Binder edits against the serine-protein kinase RsbW

The target is the serine-protein kinase RsbW from Cyanobacteriota.

Target sequence: MVKQEHLVVASRLDVVSQVQHWFQETCQSLDADLYWIKDHIDRLNLALTEGFTNAVRHAHAELPPETSIDIDLALSSQQVEIRIWDYGQPFNPDQLQEPKPGTLLNSGYGWFLLRRLADRVTYQRVTGERNCLSIIKYGR

Starting minibinder sequence: PEEILKKFGVEVNLKEITHEEAKKIGEKIAEKYKKDKKKLKKAVKKAKKFLSKLIDDSPEAQKARAALIGFVVAAEAQ

All structures and binding effects described here come from computation, and none has been measured.

1. Problem: In the starting sequence, the first working design, binder L51 in helix 3 rests against target L46. Is L51M a predicted improvement or a regression for binding? Solution: Neither; it performs about on par and is not kept. M51 still meets target L46 and also reaches L113, while binder Q62 gains target L104. Binder E20 and K23 lose target Y109, so the gains and losses may cancel.

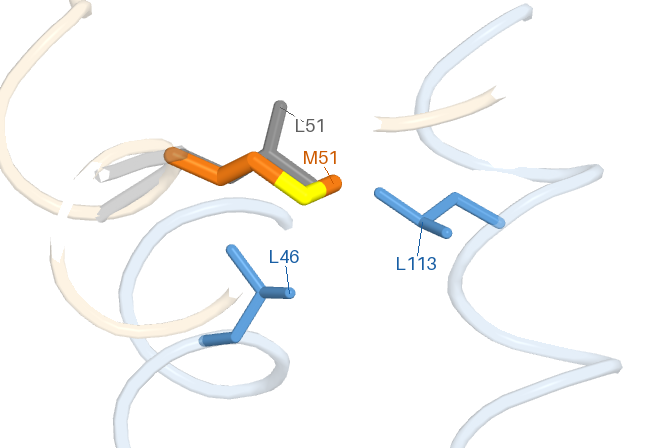
L51M beside target L46 and L113, with the old side chain gray, the new one orange and target residues blue. In every panel, a dashed line is a polar contact in that particular model; the text follows the consensus of the predictions, so the two can differ.

2. Problem: Binder L51 contacts target L46, and binder A77 in helix 4 grazes target R116. With L51I+A77E, is the binder expected to become less sticky? Solution: Yes, less sticky, so the working design stands. The variant cannot be placed reliably on the target, and this pair alone cannot show which edit is responsible.

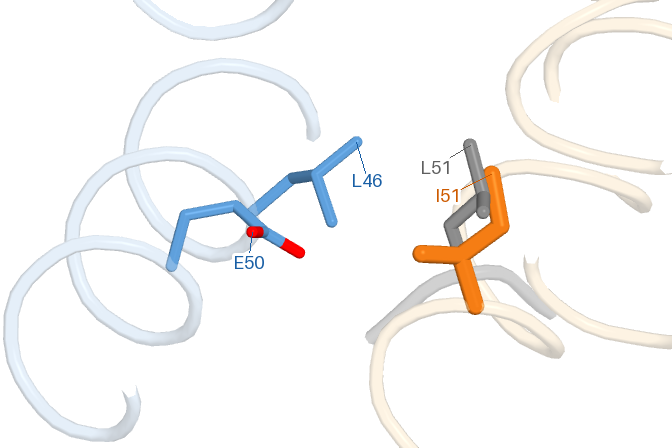
L51I with target L46 and E50.

3. Problem: In binder helix 4, I69 lies against target Y109 and L113, and E76 forms a salt bridge with target R43. True or false: I69L+E76Q is predicted to favor binding. Solution: False; it is predicted to disfavor binding and is dropped. No dependable pose emerges. Neutral glutamine cannot keep the salt bridge, and leucine may fit the hydrophobic patch differently, so either could contribute.

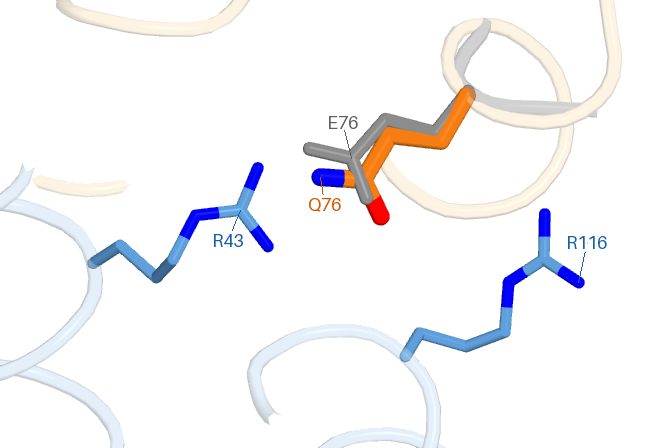
E76Q overlaid on the earlier pose, with target R43 and R116.

4. Problem: In a binder loop, D56 brushes target R57 and D57 forms a salt bridge with it. Is D56W+D57T a gain or a loss for modelled binding? Solution: Seemingly a loss, and it is not kept. The new contacts are uncertain, but removing two negative charges beside a target arginine plausibly costs attraction, and the bulky tryptophan may add to the trouble.

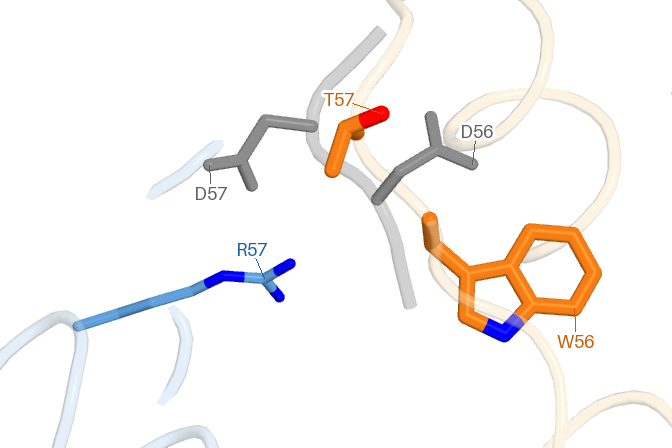
D56W+D57T overlaid on the earlier pose, with target R57.

5. Problem: Binder S52 in helix 3 has a backbone hydrogen bond with target Q20 and another hydrogen bond with target N45. Tag the prediction for S52Q as better, worse or a tie. Solution: Worse, so serine stays. The variant has no trustworthy placement. A longer side chain may be hard to accommodate so close to the target.

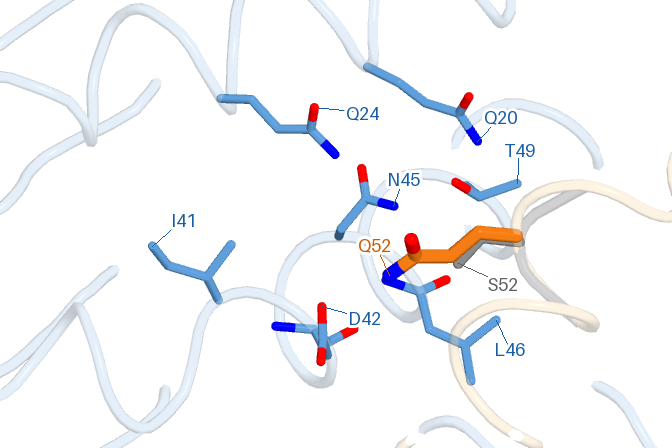
S52Q overlaid on the earlier pose, among target residues including Q20, N45 and L46.

6. Problem: Binder V73 in helix 4 leans on target R116. Which way does predicted binding move with V73I? Solution: It stays roughly flat, and valine remains. I73 touches the same arginine, while binder E20 loses its hydrogen bond to target Y109. The extra carbon seems to offer little that valine does not already supply.

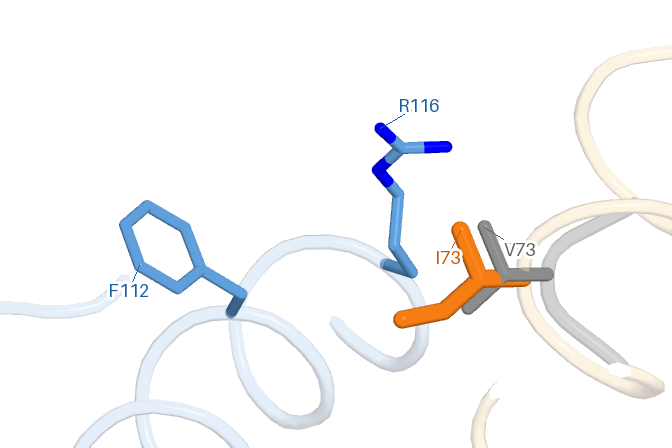
V73I with target F112 and R116.

7. Problem: Binder L51 sits against target L46. Is L51I alone a predicted improvement or a regression relative to the working design? Solution: A regression, so it is set aside. There is no reliable pose to inspect. Since methionine is tolerated, isoleucine's branching next to the backbone may suit this helical site poorly. This edit could also account for the loss in trial 2.

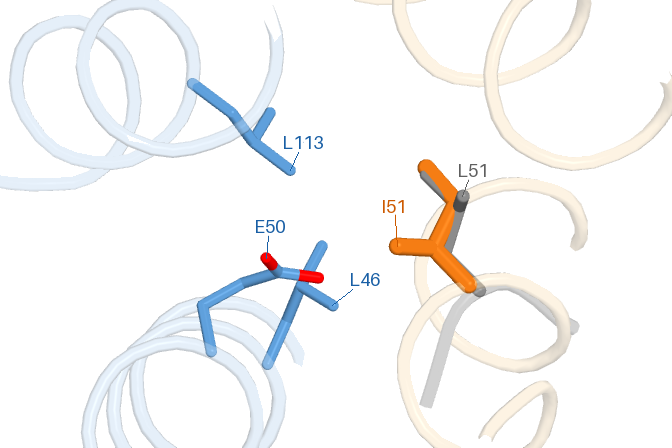
L51I overlaid on the earlier pose, with target L46, E50 and L113.

8. Problem: L51A shortens that same binder leucine facing target L46. Does the binder become less sticky in the prediction? Solution: No, it is predicted to be stickier, and L51A enters the working design. A51 only grazes target L46, and the pose shifts. Binder K48 leaves target R43 and L117 for D42, and binder I69 gains target L117. On the other hand, binder E20 loses its bond to target Y109, and binder K23 nears the like-charged target R116. The small side chain probably lets the binder settle more favorably overall.

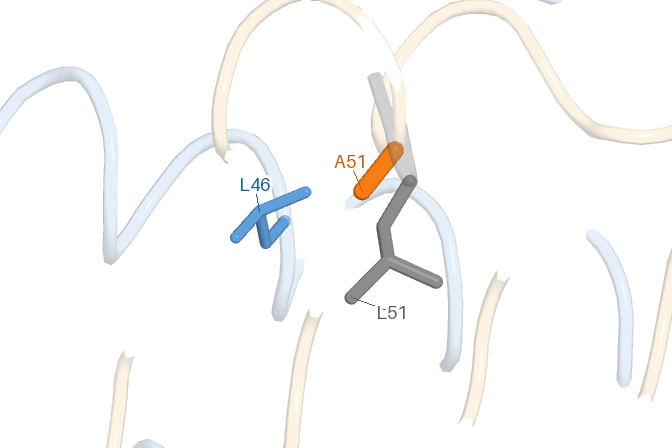
L51A with target L46.

9. Problem: Binder loop residue T18 touches target P101. Binder R65 in helix 4 forms a salt bridge with target E50 and lies near the positive target R57. True or false: T18W+R65Y would favor computed binding. Solution: False; the prediction is far worse, and both edits are discarded. No clear pose results. Losing the charge pair is a plausible cause, though the tryptophan's effect cannot be separated out.

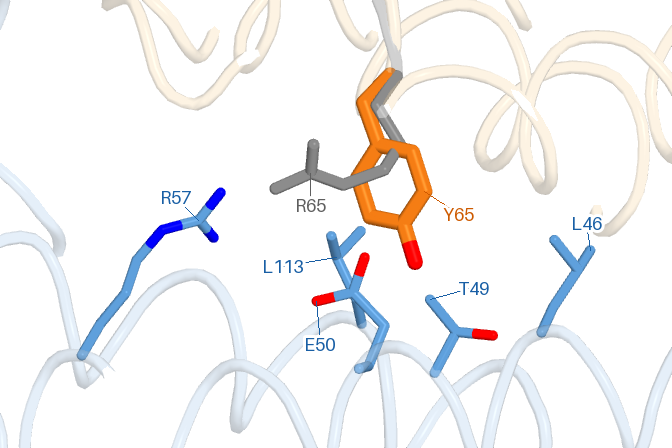
R65Y overlaid on the earlier pose, among target residues including E50 and R57.

10. Problem: Binder A51 lightly touches target L46, while binder I55, in a loop, contacts target V16 and has a backbone hydrogen bond with target R57. Is A51I+I55T a predicted gain or loss? Solution: Seemingly a large loss, leaving the working design unchanged. The placement is uncertain. Isoleucine at 51 is already unfavorable in trial 7, and polar threonine may weaken the loop's hydrophobic contact.

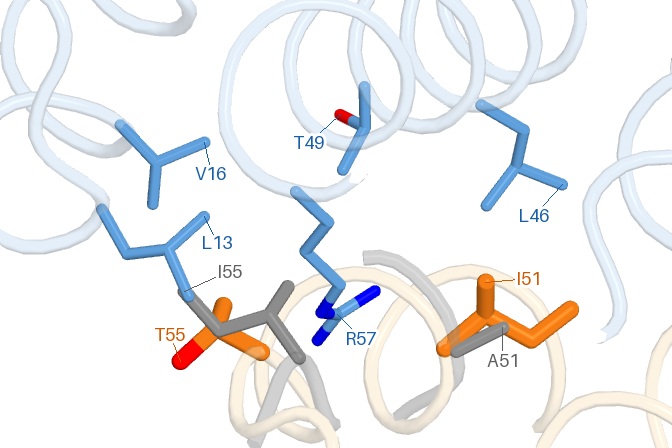
A51I+I55T overlaid on the earlier pose, among target residues including V16, L46 and R57.

11. Problem: Binder H19 in helix 2 rests on target Y109, and binder K48 in helix 3 lies against target D42 and L46. Is the prediction for H19F+K48G better, worse or a tie? Solution: Far better, and both edits are carried forward. F19 contacts target Y109 and L113, while G48 scarcely reaches target L46. Binder K45 gains a salt bridge with target D42, and binder A51 and I55 settle against target L46 and T53, respectively. Binder A66 loses target Y109, and binder V73 loses target R116. Phenylalanine may cover the hydrophobic patch better and glycine may allow a closer approach, but neither edit is tested alone.

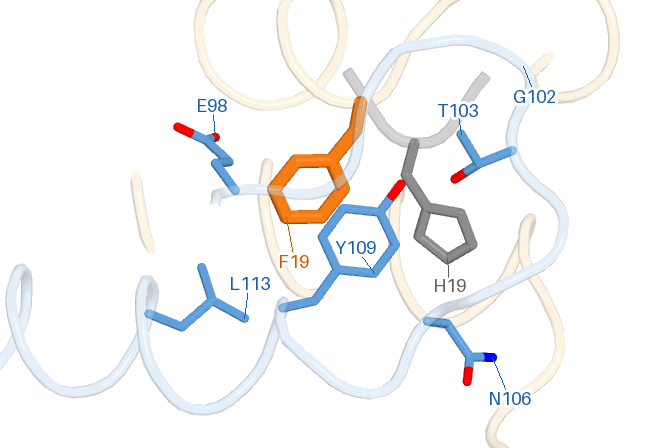
H19F among target residues including N106, Y109 and L113.

12. Problem: Binder S52 now has only its backbone hydrogen bond with target Q20. In this setting, which direction does modelled binding take with S52Q? Solution: Downward, and serine is retained. Q52 keeps that bond and presses against target Q20, N45 and L46. These added contacts do not explain the loss, although two unfavorable results suggest that the site prefers a small residue.

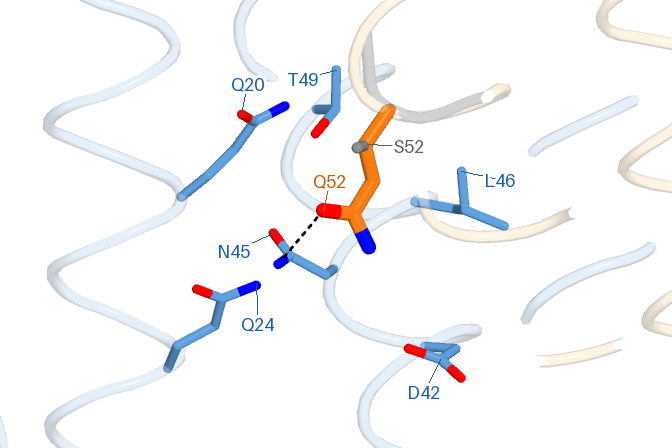
S52Q among target residues including Q20, N45 and L46.

13. Problem: Binder K23 in helix 2 forms a salt bridge with target E98 but also lies against the positive target R116. For predicted binding, is K23F an improvement or a regression? Solution: An improvement, and it joins the working design. F23 nestles against target L113 and R116. Relief of charge repulsion and added nonpolar contact apparently outweigh the lost salt bridge.

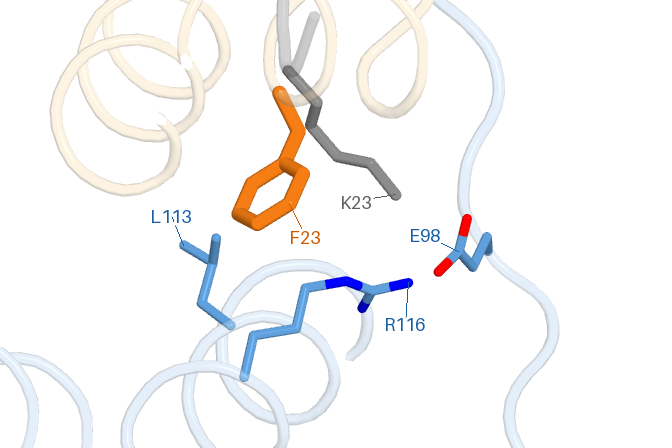
K23F with target E98, L113 and R116.

14. Problem: Binder T18 now has no consistent target contact, and binder I69 sits on target L113 and L117. Is T18L+I69W expected to make the binder less sticky? Solution: Yes, far less sticky, so neither edit is kept. The complex has no dependable pose. Tryptophan may be too large for the space isoleucine fills, though a contribution from T18L cannot be excluded.

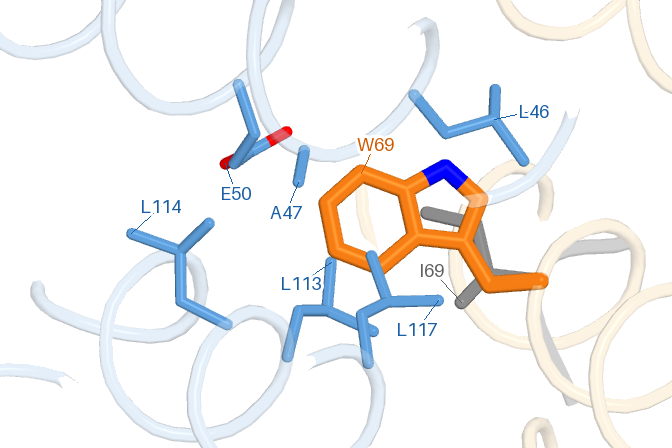
I69W among target residues including L46, L113 and L117.

15. Problem: Binder I55 contacts target V16 and T53 and has a backbone hydrogen bond with target R57, while binder R65 pairs with target E50. True or false: I55S+R65F favors modelled binding. Solution: False; it is predicted to disfavor binding strongly and is rejected. S55 keeps the backbone bond but touches target L13 instead, and F65 lies against target L46 and E50. Binder V44 and V72 gain target D42, with V72 also reaching target R43, while binder F19 loses target L113 and binder S52 loses target Q20. The new contacts probably cannot replace the salt bridge and the hydrophobic loop side chain.

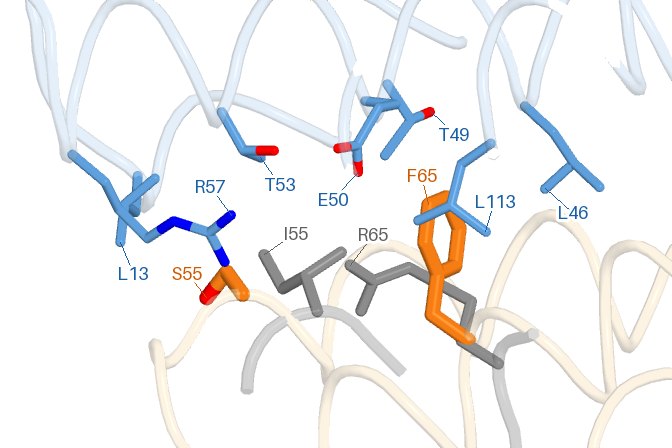
I55S+R65F among target residues including L13, L46, E50 and T53.

16. Problem: Binder D57 and R65 form salt bridges with target R57 and E50, respectively. Would you expect D57V+R65Y to be a gain or a loss for binding? Solution: A large predicted loss, so the working design holds. V57 still touches target R57, and Y65 hydrogen-bonds to target E50 and contacts L113. The pose shifts, and binder I55 loses target T53. Neutral contacts appear to be poor substitutes for the two charge pairs.

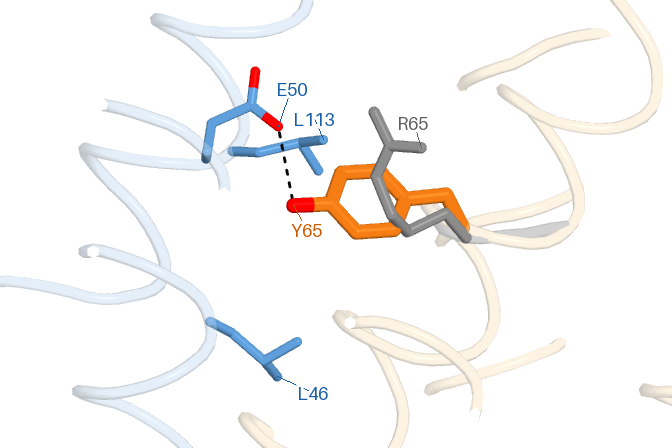
R65Y with target L46, E50 and L113.

17. Problem: Binder E20 in helix 2 sits near target E98, which is also negative. Label the prediction for E20H as better, worse or a tie. Solution: A tie, and the edit is not adopted. H20 hydrogen-bonds to target E98 and touches F112, and binder V73 regains target R116. These favorable-looking contacts do not explain the flat result; the position may simply matter little.

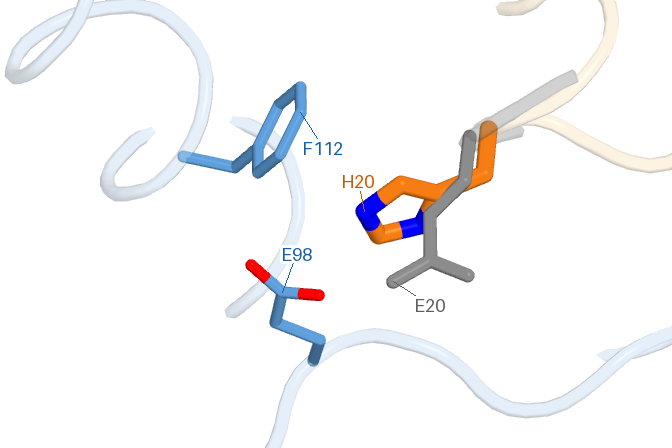
E20H with target E98 and F112.

18. Problem: Binder Q62 in helix 4 hydrogen-bonds to target N106 and rests on target Y109. Where does computed binding go with Q62L? Solution: Essentially nowhere, so glutamine stays. L62 loses the hydrogen bond and only skims target Y109, which suggests that these contacts carry little of the interface.

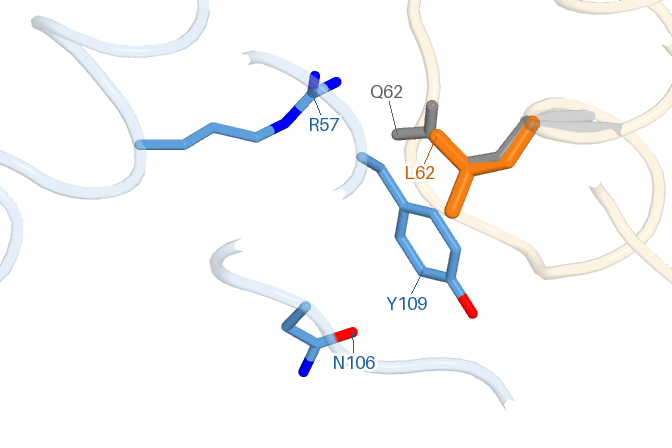
Q62L with target R57, N106 and Y109.

19. Problem: Binder loop residue I17 has no lasting target contact, and binder R65 forms its salt bridge with target E50. Is I17V+R65T a predicted improvement or a regression? Solution: A large regression, and it is not kept. V17 likewise makes no steady contact, and T65 hardly reaches target E50 and L113. Binder V44 and K45 gain contact with target D42, but binder S52 loses target Q20 and binder I55 loses target V16. The missing salt bridge is the likelier cause, although the edits are not separated.

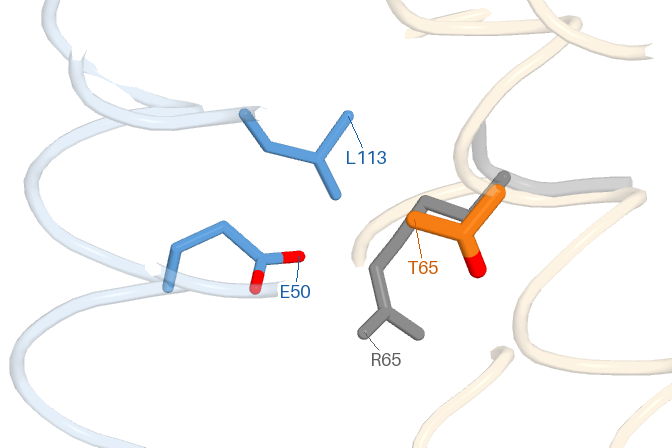
R65T with target E50 and L113.

The best design overall is the working design from trial 13. It carries H19F+K23F+K48G+L51A and is predicted to bind far better than the start, with a confidently modelled interface.

Final sequence: PEEILKKFGVEVNLKEITFEEAFKIGEKIAEKYKKDKKKLKKAVKKAGKFASKLIDDSPEAQKARAALIGFVVAAEAQ

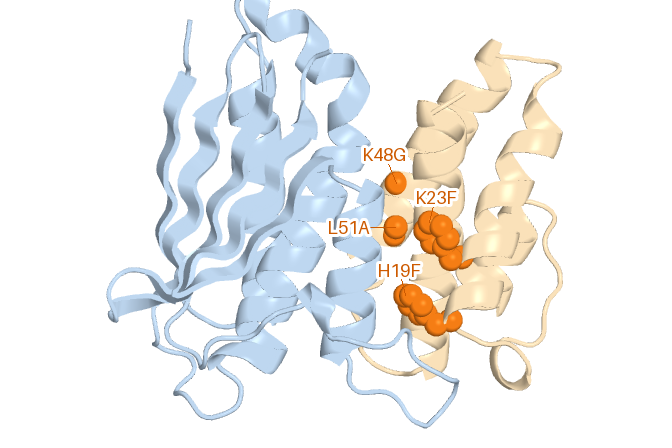
The whole final complex, with the target pale blue, the binder pale orange and side chains that differ from the start as orange spheres.

The predictions favor a binder that covers target Y109, L113 and L117 with nonpolar side chains: phenylalanine at binder positions 19 and 23, and moderately sized residues such as I69 and V73. Facing target L46, which binder V72 also contacts, they favor small residues in helix 3: alanine at 51, serine at 52 and, at least alongside F19, glycine at 48. A hydrophobic binder I55 suits target V16 and T53.

Around these contacts, the favored design pairs binder R65 with target E50, binder D57 with target R57, binder E76 with target R43, and binder K45 with target D42. Every variant lacking R65 fares far worse, though each carries a second edit. Binder positions 20, 62 and 73 tolerate the replacements tried. The predictions argue against isoleucine at 51, glutamine at 52 and lysine at 23 beside target R116. On the weaker evidence of paired edits, they also discourage tryptophan at 69, a small polar residue at 55, and removing the charge at 57, 65 or 76.